# Edits to a minibinder against the outer membrane lipoprotein Blc

Target, Blc: MKLFKLLTALYASLSSIALLGCQTKIPQGIEPVMNFQANKYLGKWYEIARINNKFEKNMTQVTADYSLRDDGGIKVVNRGFNTVSQKWAESVGKAYFVKSPNIGALKVSFFGPFYGGYNIVKLDEDYQTVLVAGSCKEYLWILSRKPCISEEIKQAYVKKAAEIGYDTSLLNFDIQTEANCL

Starting binder: MTAEESLERLLREAEEIAEEAAASRGERVKRLVRELASKAEDYRRRHPEAGALAETVGEFGREFRKLAREEPPDEVAKKARIGVNTLHFPTGR

Structure prediction before any mutation:
């Protein structure tokens, strides 16, 4: 009787911990890029691929626009077309570096003081294509300055995602409705 | 009711409220989101044994209440959906 109650209490405690979700701590095995230059990262990015998540359900033609805030952070404007409602949606958030500004590790909030991780884990020298990992292993994006990327670039970024432990079969590339990439 | 059972109920009700707010206009949106705020704040009060989780849920309640107070109804409905999604898995993403 006492052992059963102890096991039940332990199970309930573990279940409660599992409901806390992800945090802003850099996930194990994730190494954000060094020598990051935030000024070169600003402007518009097209979402080329994602692991599907509840924030982007039914969204296509997704873009992110990054600009400087007066407080030294980054303003985030995400836009997308909801294929079910047939309406454009916009979410405005804020991002801050969690380490120095030359390390590609940020935290982003779209609701109050609740932040998630934004870890830049691959970025080319010309800031044209980026691989972003969230706080949890379920959050991954490939972004580009153009609405599509070459097969060569795609394979390089998919390979990086696999190397850092993501299930790349979960990557959805059907995000931009018209690929006018060069 | 256990802290876990109460949380599951809160999450279910939060989803229903977010959906109803998206389908509503004007002051009704704000009333719905104030109801969500109250439910989240009540969770914290009723389940101090949930520790950090109860404190986090209470903080969501305060943010929903601030949202309902400070934003026009359209923005309240949009941000309430974001907040409920965040409450399920508080990633802040």
């Amino acid at each position: 009787m006492k052992l059963f109650k102890l096991l039940t209490a332990l199970y309930a405690s573990l279940s409660s911990i599992a409901l806390l979700g992800c945090q802003t701590k850099i996930p194990q095995g994730i190494e954000p890029v060094m020598n990051f230059q935030a000024n070169k990262y600003l402007g518009k990015w097209y979402e080329i691929a994602r692991i599907n998540n509840k924030f982007e359900k039914n969204m296509t033609q997704v873009t992110a626009d990054y600009s400087l805030r007066d407080d030294g952070g980054i303003k985030v404007v995400n836009r997308g077309f909801n294929t079910v409602s047939q309406k454009w949606a916009e979410s405005v958030g804020k991002a801050y570096f969690v380490k120095s500004p030359n390390i590609g590790a940020l935290k982003v909030s779209f609701f109050g003081p609740f932040y998630g991780g934004y870890n830049i884990v691959k970025l080319d020298e010309d800031y044209q294509t980026v691989l972003v990992a969230g706080s949890c292993k379920e959050y991954l994006w490939i972004l580009s300055r153009k609405p599509c990327i070459s097969e060569e670039i795609k394979q390089a970024y998919v390979k990086k995602a696999a190397e850092i432990g993501y299930d790349t079969s979960l990557l959805n590339f059907d995000i931009q409705t018209e690929a006018n990439c060069l | 009711m256990t802290a876990e059972e109460s949380l599951e109920r809160l999450l279910r009700e939060a989803e229903e409220i977010a959906e109803e707010a998206a389908a509503s206009r004007g002051e009704r949106v704000k009333r719905l989101v104030r109801e969500l705020a109250s439910k989240a704040e009540d969770y914290r009060r009723r389940h101090p044994e949930a520790g950090a989780l109860a404190e986090t849920v209470g903080e969501f309640g305060r943010e929903f209440r601030k949202l309902a107070r400070e934003e026009p109804p359209d923005e309240v409905a949009k941000k309430a959906r974001i907040g409920v999604n965040t409450l399920h898995f508080p990633t802040g993403r």

All structures and effects on binding described here are a model's predictions, not experimental measurements.

## Helices 3 and 4 of the binder

Trial 1 makes the edit A52E in binder helix 3, where the alanine has no steady contact with the target. The result is expected to be a stronger binder and becomes the working design. The binder shifts on the target, but the glutamate finds no steady partner either, so the contacts do not explain the gain.

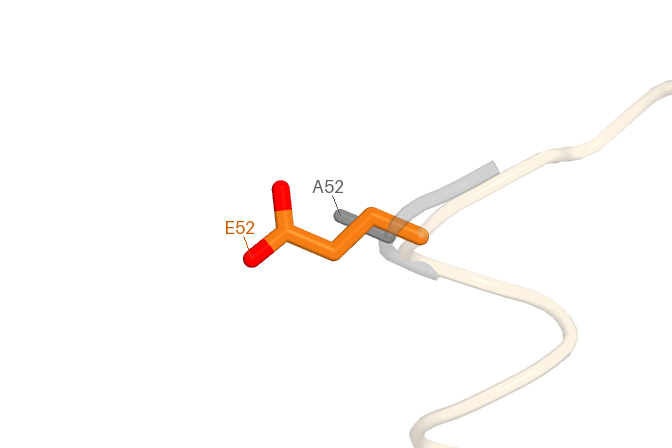
A52E, with no target residue near enough to draw; close-ups show the old side chain in gray, the new one in orange and target residues in blue. The close-ups each come from a single predicted structure, whose polar contacts are dashed; the text follows the consensus of the predictions, so the two can differ.

Trial 2 tests N85D in helix 4. The asparagine lies against target K54 and F55 and hydrogen-bonds to the K54 backbone. A weaker binder is expected, so N85 stays. Aspartate keeps both neighbors but trades the hydrogen bond for a salt bridge with K54, while the binder moves and nearby contacts rearrange. The amide, which can donate a hydrogen bond, probably suits this loop better than a negative charge does.

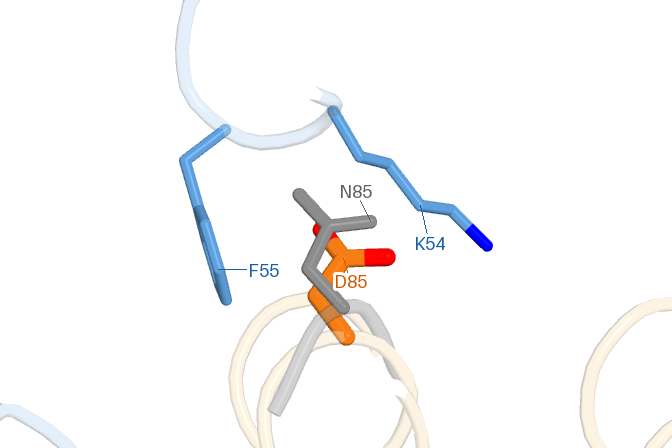
N85D beside target K54 and F55.

In trial 3, F60W replaces a helix 3 phenylalanine that rests on target F111 and F114. This variant is expected to be a far weaker binder and is dropped. Tryptophan also reaches target P113, but the binder shifts, with its E59 losing F114 and its E63 losing P113 and F114. The larger ring likely disturbs a close fit.

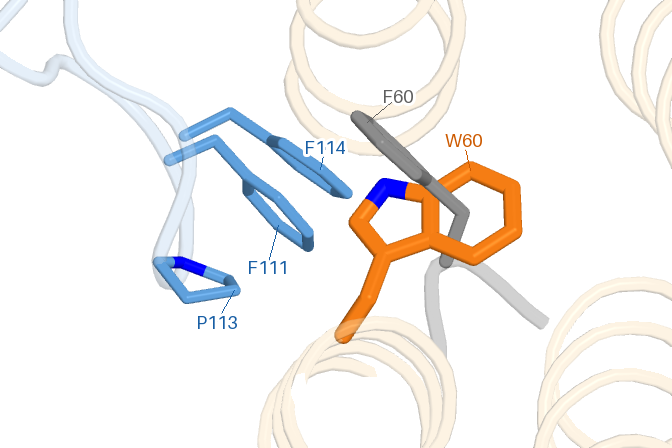
F60W with target F111, P113 and F114.

## The end of helix 4

Trial 4 introduces P90Y, at a proline that touches target L19. The edit is expected to make a stronger binder and joins the working design. Tyrosine contacts target Q23 and F114 instead and hydrogen-bonds to the backbone of Y115, while binder F89 gains a contact with target G116. A long aromatic side chain with a polar tip appears to reach partners that proline cannot.

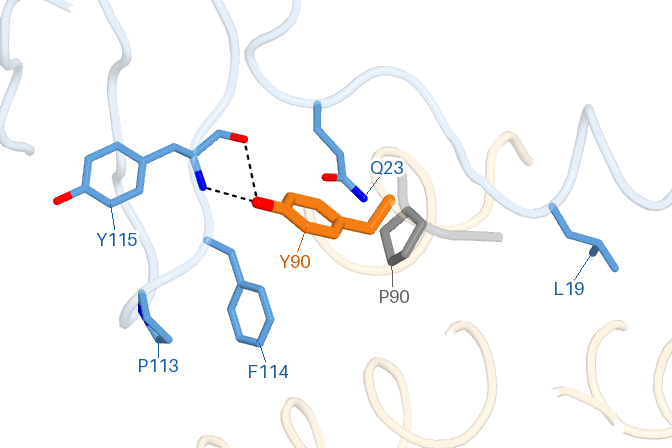
P90Y among target L19, Q23, P113, F114 and Y115.

Trial 5 edits the adjacent residue with F89Y. The phenylalanine sits among target C22, Q23, F55, G116 and Y139. The expectation is a stronger binder, and Y89 is carried forward. Tyrosine keeps all these contacts and adds hydrogen bonds to the backbone of target Q23 and G117. The likely benefit is polar anchoring at no cost to the ring's packing.

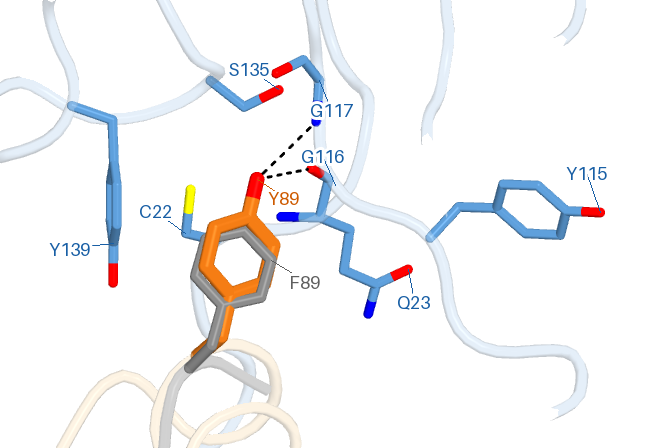
F89Y with target C22, Q23, Y115, G116, G117, S135 and Y139.

Trial 6, Y90F, removes the hydroxyl from a tyrosine that contacts target Q23 and F114 and bonds to the Y115 backbone, with its own backbone bonded to that of target G21. The variant is expected to be a weaker binder, so Y90 remains. Phenylalanine keeps the G21 bond and touches F114 and Y115, but the Y115 hydrogen bond and Q23 contact disappear, as does binder Y89's bond to Q23. The hydroxyl seems to help hold this region in place.

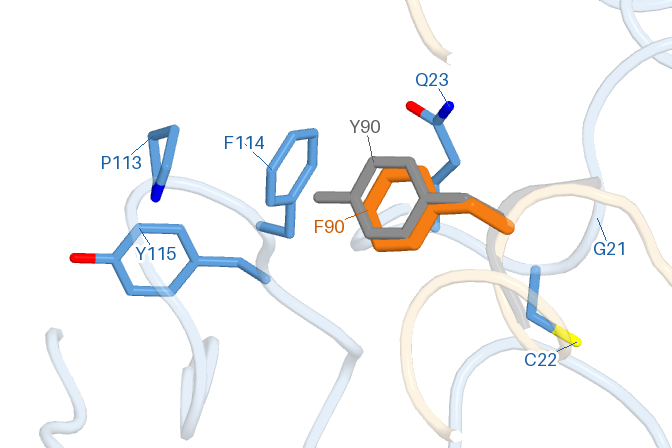
Y90F with target G21, C22, Q23, P113, F114 and Y115.

## Helix 3 against target L20 and the F111–F114 loop

Trial 7 makes L53I, at a leucine in contact with target L19 and L20. Expected binding is essentially unchanged, and the working design keeps leucine. Isoleucine holds L20 but loses L19, which suggests that this L19 contact contributes little.

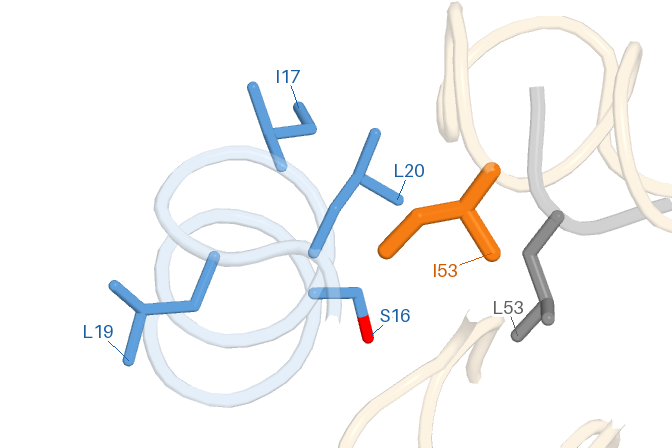
L53I near target S16, I17, L19 and L20.

In trial 8, L67K puts a charge where leucine only grazes target F111. The variant is expected to be neither a stronger nor a weaker binder and is not kept. Lysine brushes F111 and G112, and binder K79 gains a contact with F111. Position 67 is probably peripheral enough to accept either side chain.

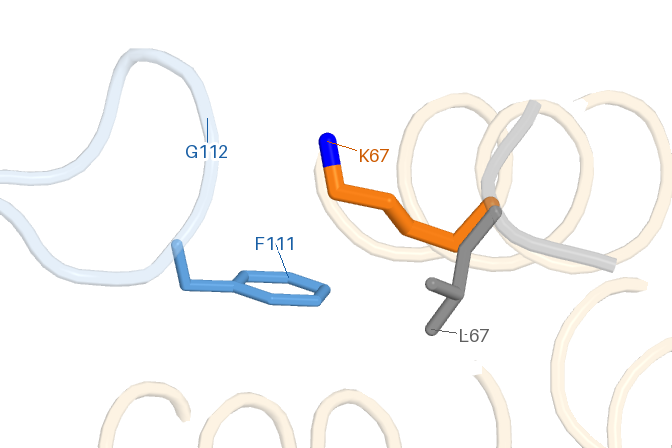
L67K near target F111 and G112.

Trial 9 tests E59I, replacing a glutamate that leans on target F114. An equally strong binder is expected, and E59 stays. Isoleucine also meets F114, while binder E63 loses its contact with that ring. A more hydrophobic side chain apparently brings no net benefit here.

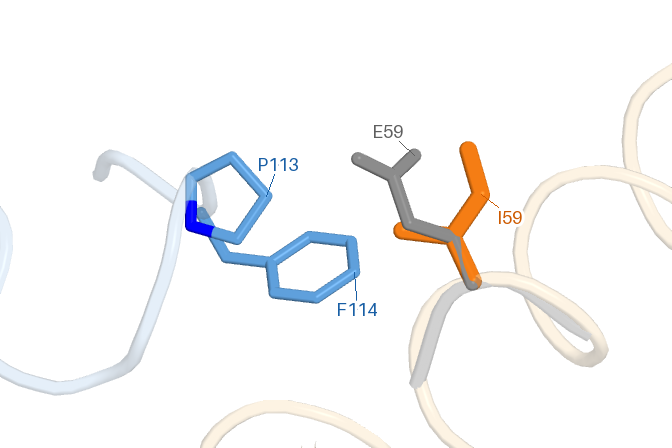
E59I beside target P113 and F114.

Trial 10, F60Y, adds a hydroxyl to the ring lying against target F111 and F114. The design is expected to be a much weaker binder, so F60 is retained. Tyrosine touches the same residues without forming a hydrogen bond to the target; elsewhere, binder L53 loses target L20, and binder N85 loses its contact and hydrogen bond with target K54. Together with F60W, this suggests a site that tolerates extra bulk or polarity poorly.

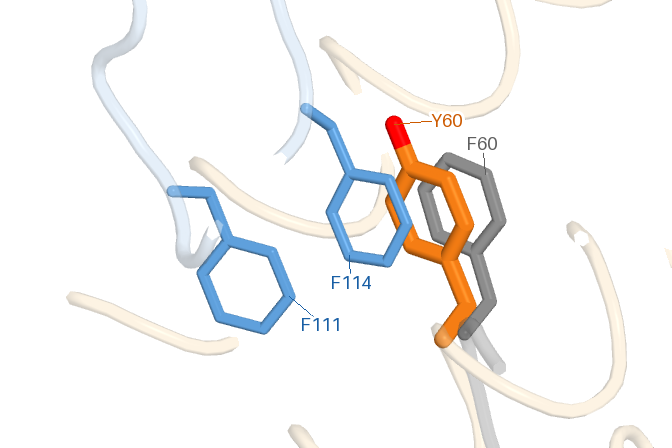
F60Y with target F111 and F114.

Trial 11 shortens a side chain with E63D. The glutamate runs along target F111, G112, P113 and F114. A far weaker binder is the expected result, and the edit is discarded. Aspartate keeps all but the G112 contact, a small change for so large an effect. One possibility is that the shorter chain offers less nonpolar surface and holds its charge less favorably against this hydrophobic loop.

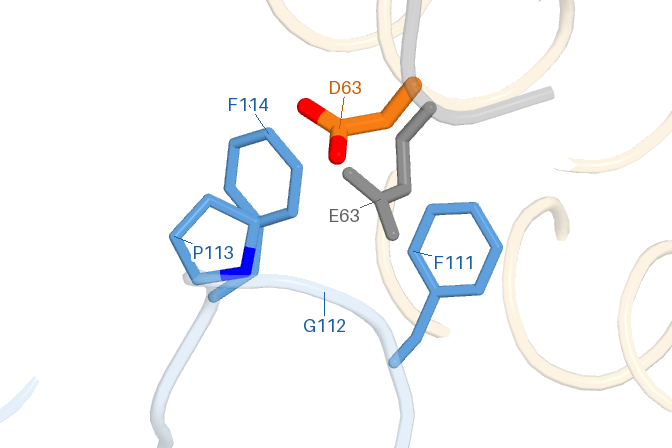
E63D along target F111, G112, P113 and F114.

## Binder contacts around target Q23 and F114

Trial 12 makes Y89H. The tyrosine contacts target C22, Q23, F55, G116 and Y139 and bonds to the backbone of Q23 and G117. With histidine, the design is expected to be a weaker binder, so Y89 stays. The smaller ring forms hydrogen bonds to Y139 and the C22 backbone, but no longer reaches Q23, G116 or G117. It likely fills the site less completely, and its new bonds seem not to compensate.

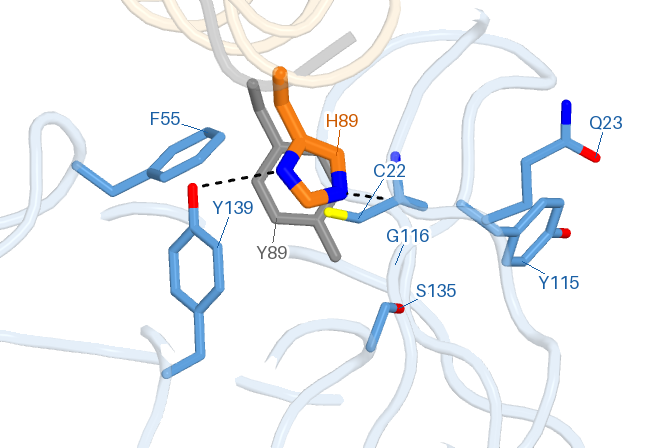
Y89H with target C22, Q23, F55, Y115, G116, S135 and Y139.

Trial 13 applies E59V to the glutamate beside target F114. No real change in binding strength is expected, and the edit is set aside. Like isoleucine, valine touches F114 while binder E63 loses that contact. Position 59 appears to accept both charged and branched nonpolar residues.

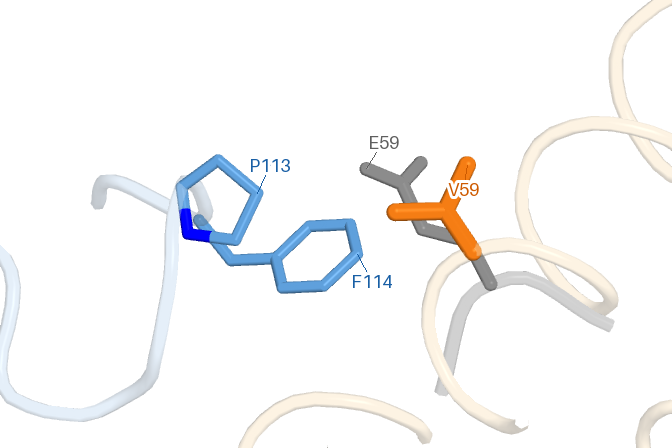
E59V beside target P113 and F114.

In trial 14, Y90R replaces the tyrosine that touches target Q23 and F114 and bonds to the backbone of G21 and Y115. This is expected to give a weaker binder, and Y90 is kept. Arginine retains only the F114 contact, and binder E63 loses target G112. Length and hydrogen-bond donors seem insufficient without tyrosine's rigid ring to position them.

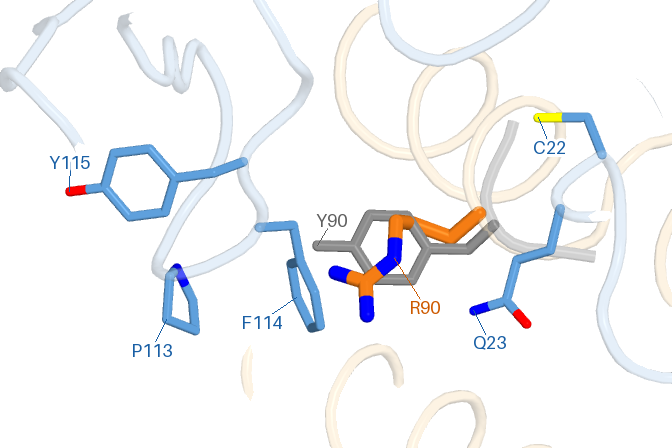
Y90R with target C22, Q23, P113, F114 and Y115.

## The edges of the interface

Trial 15 reverses a charge with E52R, at a glutamate that now lightly touches target L20. The variant is expected to be about as strong a binder, so the working design retains E52. Arginine settles against L20. Since either charge serves, the earlier gain over alanine probably does not depend on a negative charge.

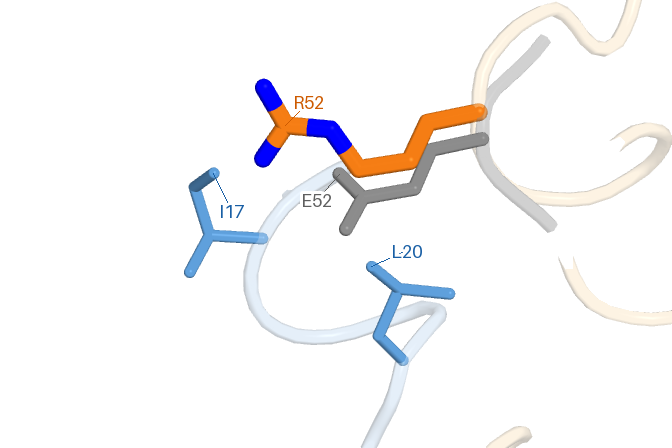
E52R near target I17 and L20.

Trial 16 tests E4R in helix 1, where the glutamate contacts target L19. Binding is expected to stay level, and E4 remains. Arginine has no steady target contact, which suggests that the interaction with L19 is dispensable.

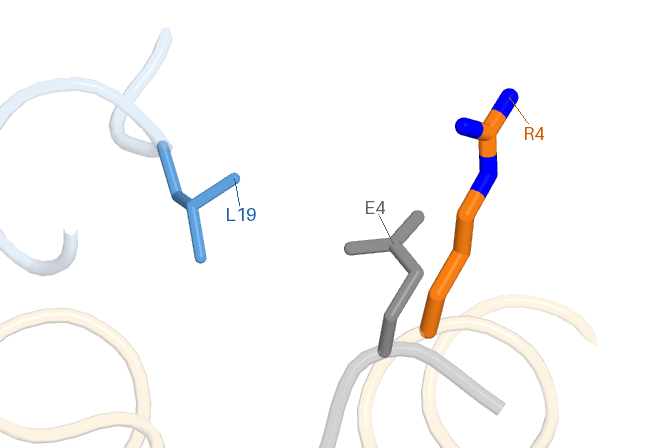
E4R near target L19.

Trial 17 makes K78Y in helix 4, at a lysine hydrogen-bonded to the backbone of target E90. A comparable binder is expected, and the edit is not adopted. Tyrosine keeps a bond to that backbone, rests on target A89 and E90 and adds a hydrogen bond to target S91, while binder E63 loses target G112. These added contacts may be too peripheral to matter, or offset by the loss.

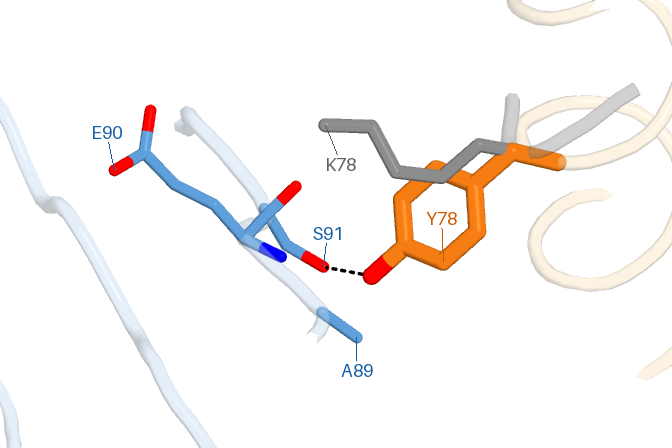
K78Y with target A89, E90 and S91.

## What the predictions favor against Blc

The best design combines A52E, P90Y and F89Y. It is expected to be a far stronger binder than the starting design, and its interface is predicted with confidence.

Final binder: MTAEESLERLLREAEEIAEEAAASRGERVKRLVRELASKAEDYRRRHPEAGELAETVGEFGREFRKLAREEPPDEVAKKARIGVNTLHYYTGR

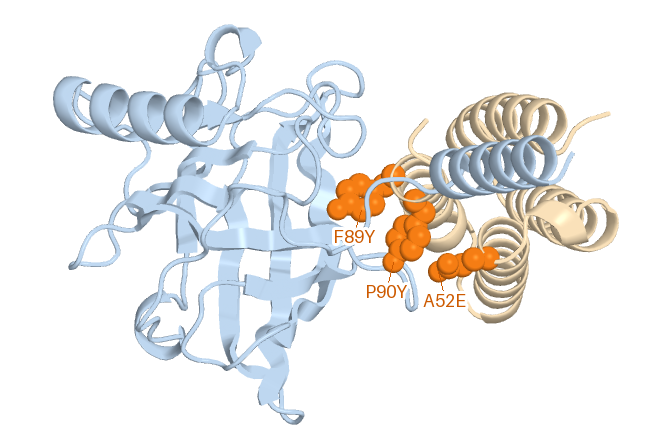
The final complex, with the target in pale blue, the binder in pale orange and side chains that differ from the start as orange spheres.

The predictions favor tyrosine at binder positions 89 and 90, where rings pack against the target while hydrogen bonds reach its backbone at Q23, G117 and Y115. Phenylalanine is less favored at both, as are histidine at 89 and proline or arginine at 90. Nearby, binder position 85 favors asparagine over aspartate, even though aspartate forms a salt bridge with target K54.

The target's F111–F114 loop favors phenylalanine at binder position 60 and glutamate at 63. Tryptophan or tyrosine at 60 and aspartate at 63 carry the largest predicted penalties and are the main edits to avoid. Binder F64 and I82 also contact target F111 and F110, respectively, but are untested.

Binder position 52 favors a long charged residue over alanine, for reasons the contacts leave unclear, while positions 4, 53, 59, 67 and 78 tolerate the substitutions tried. Overall, the predictions favor preserving the close fit against the target's phenylalanine loop and adding hydroxyl groups where they can reach its backbone.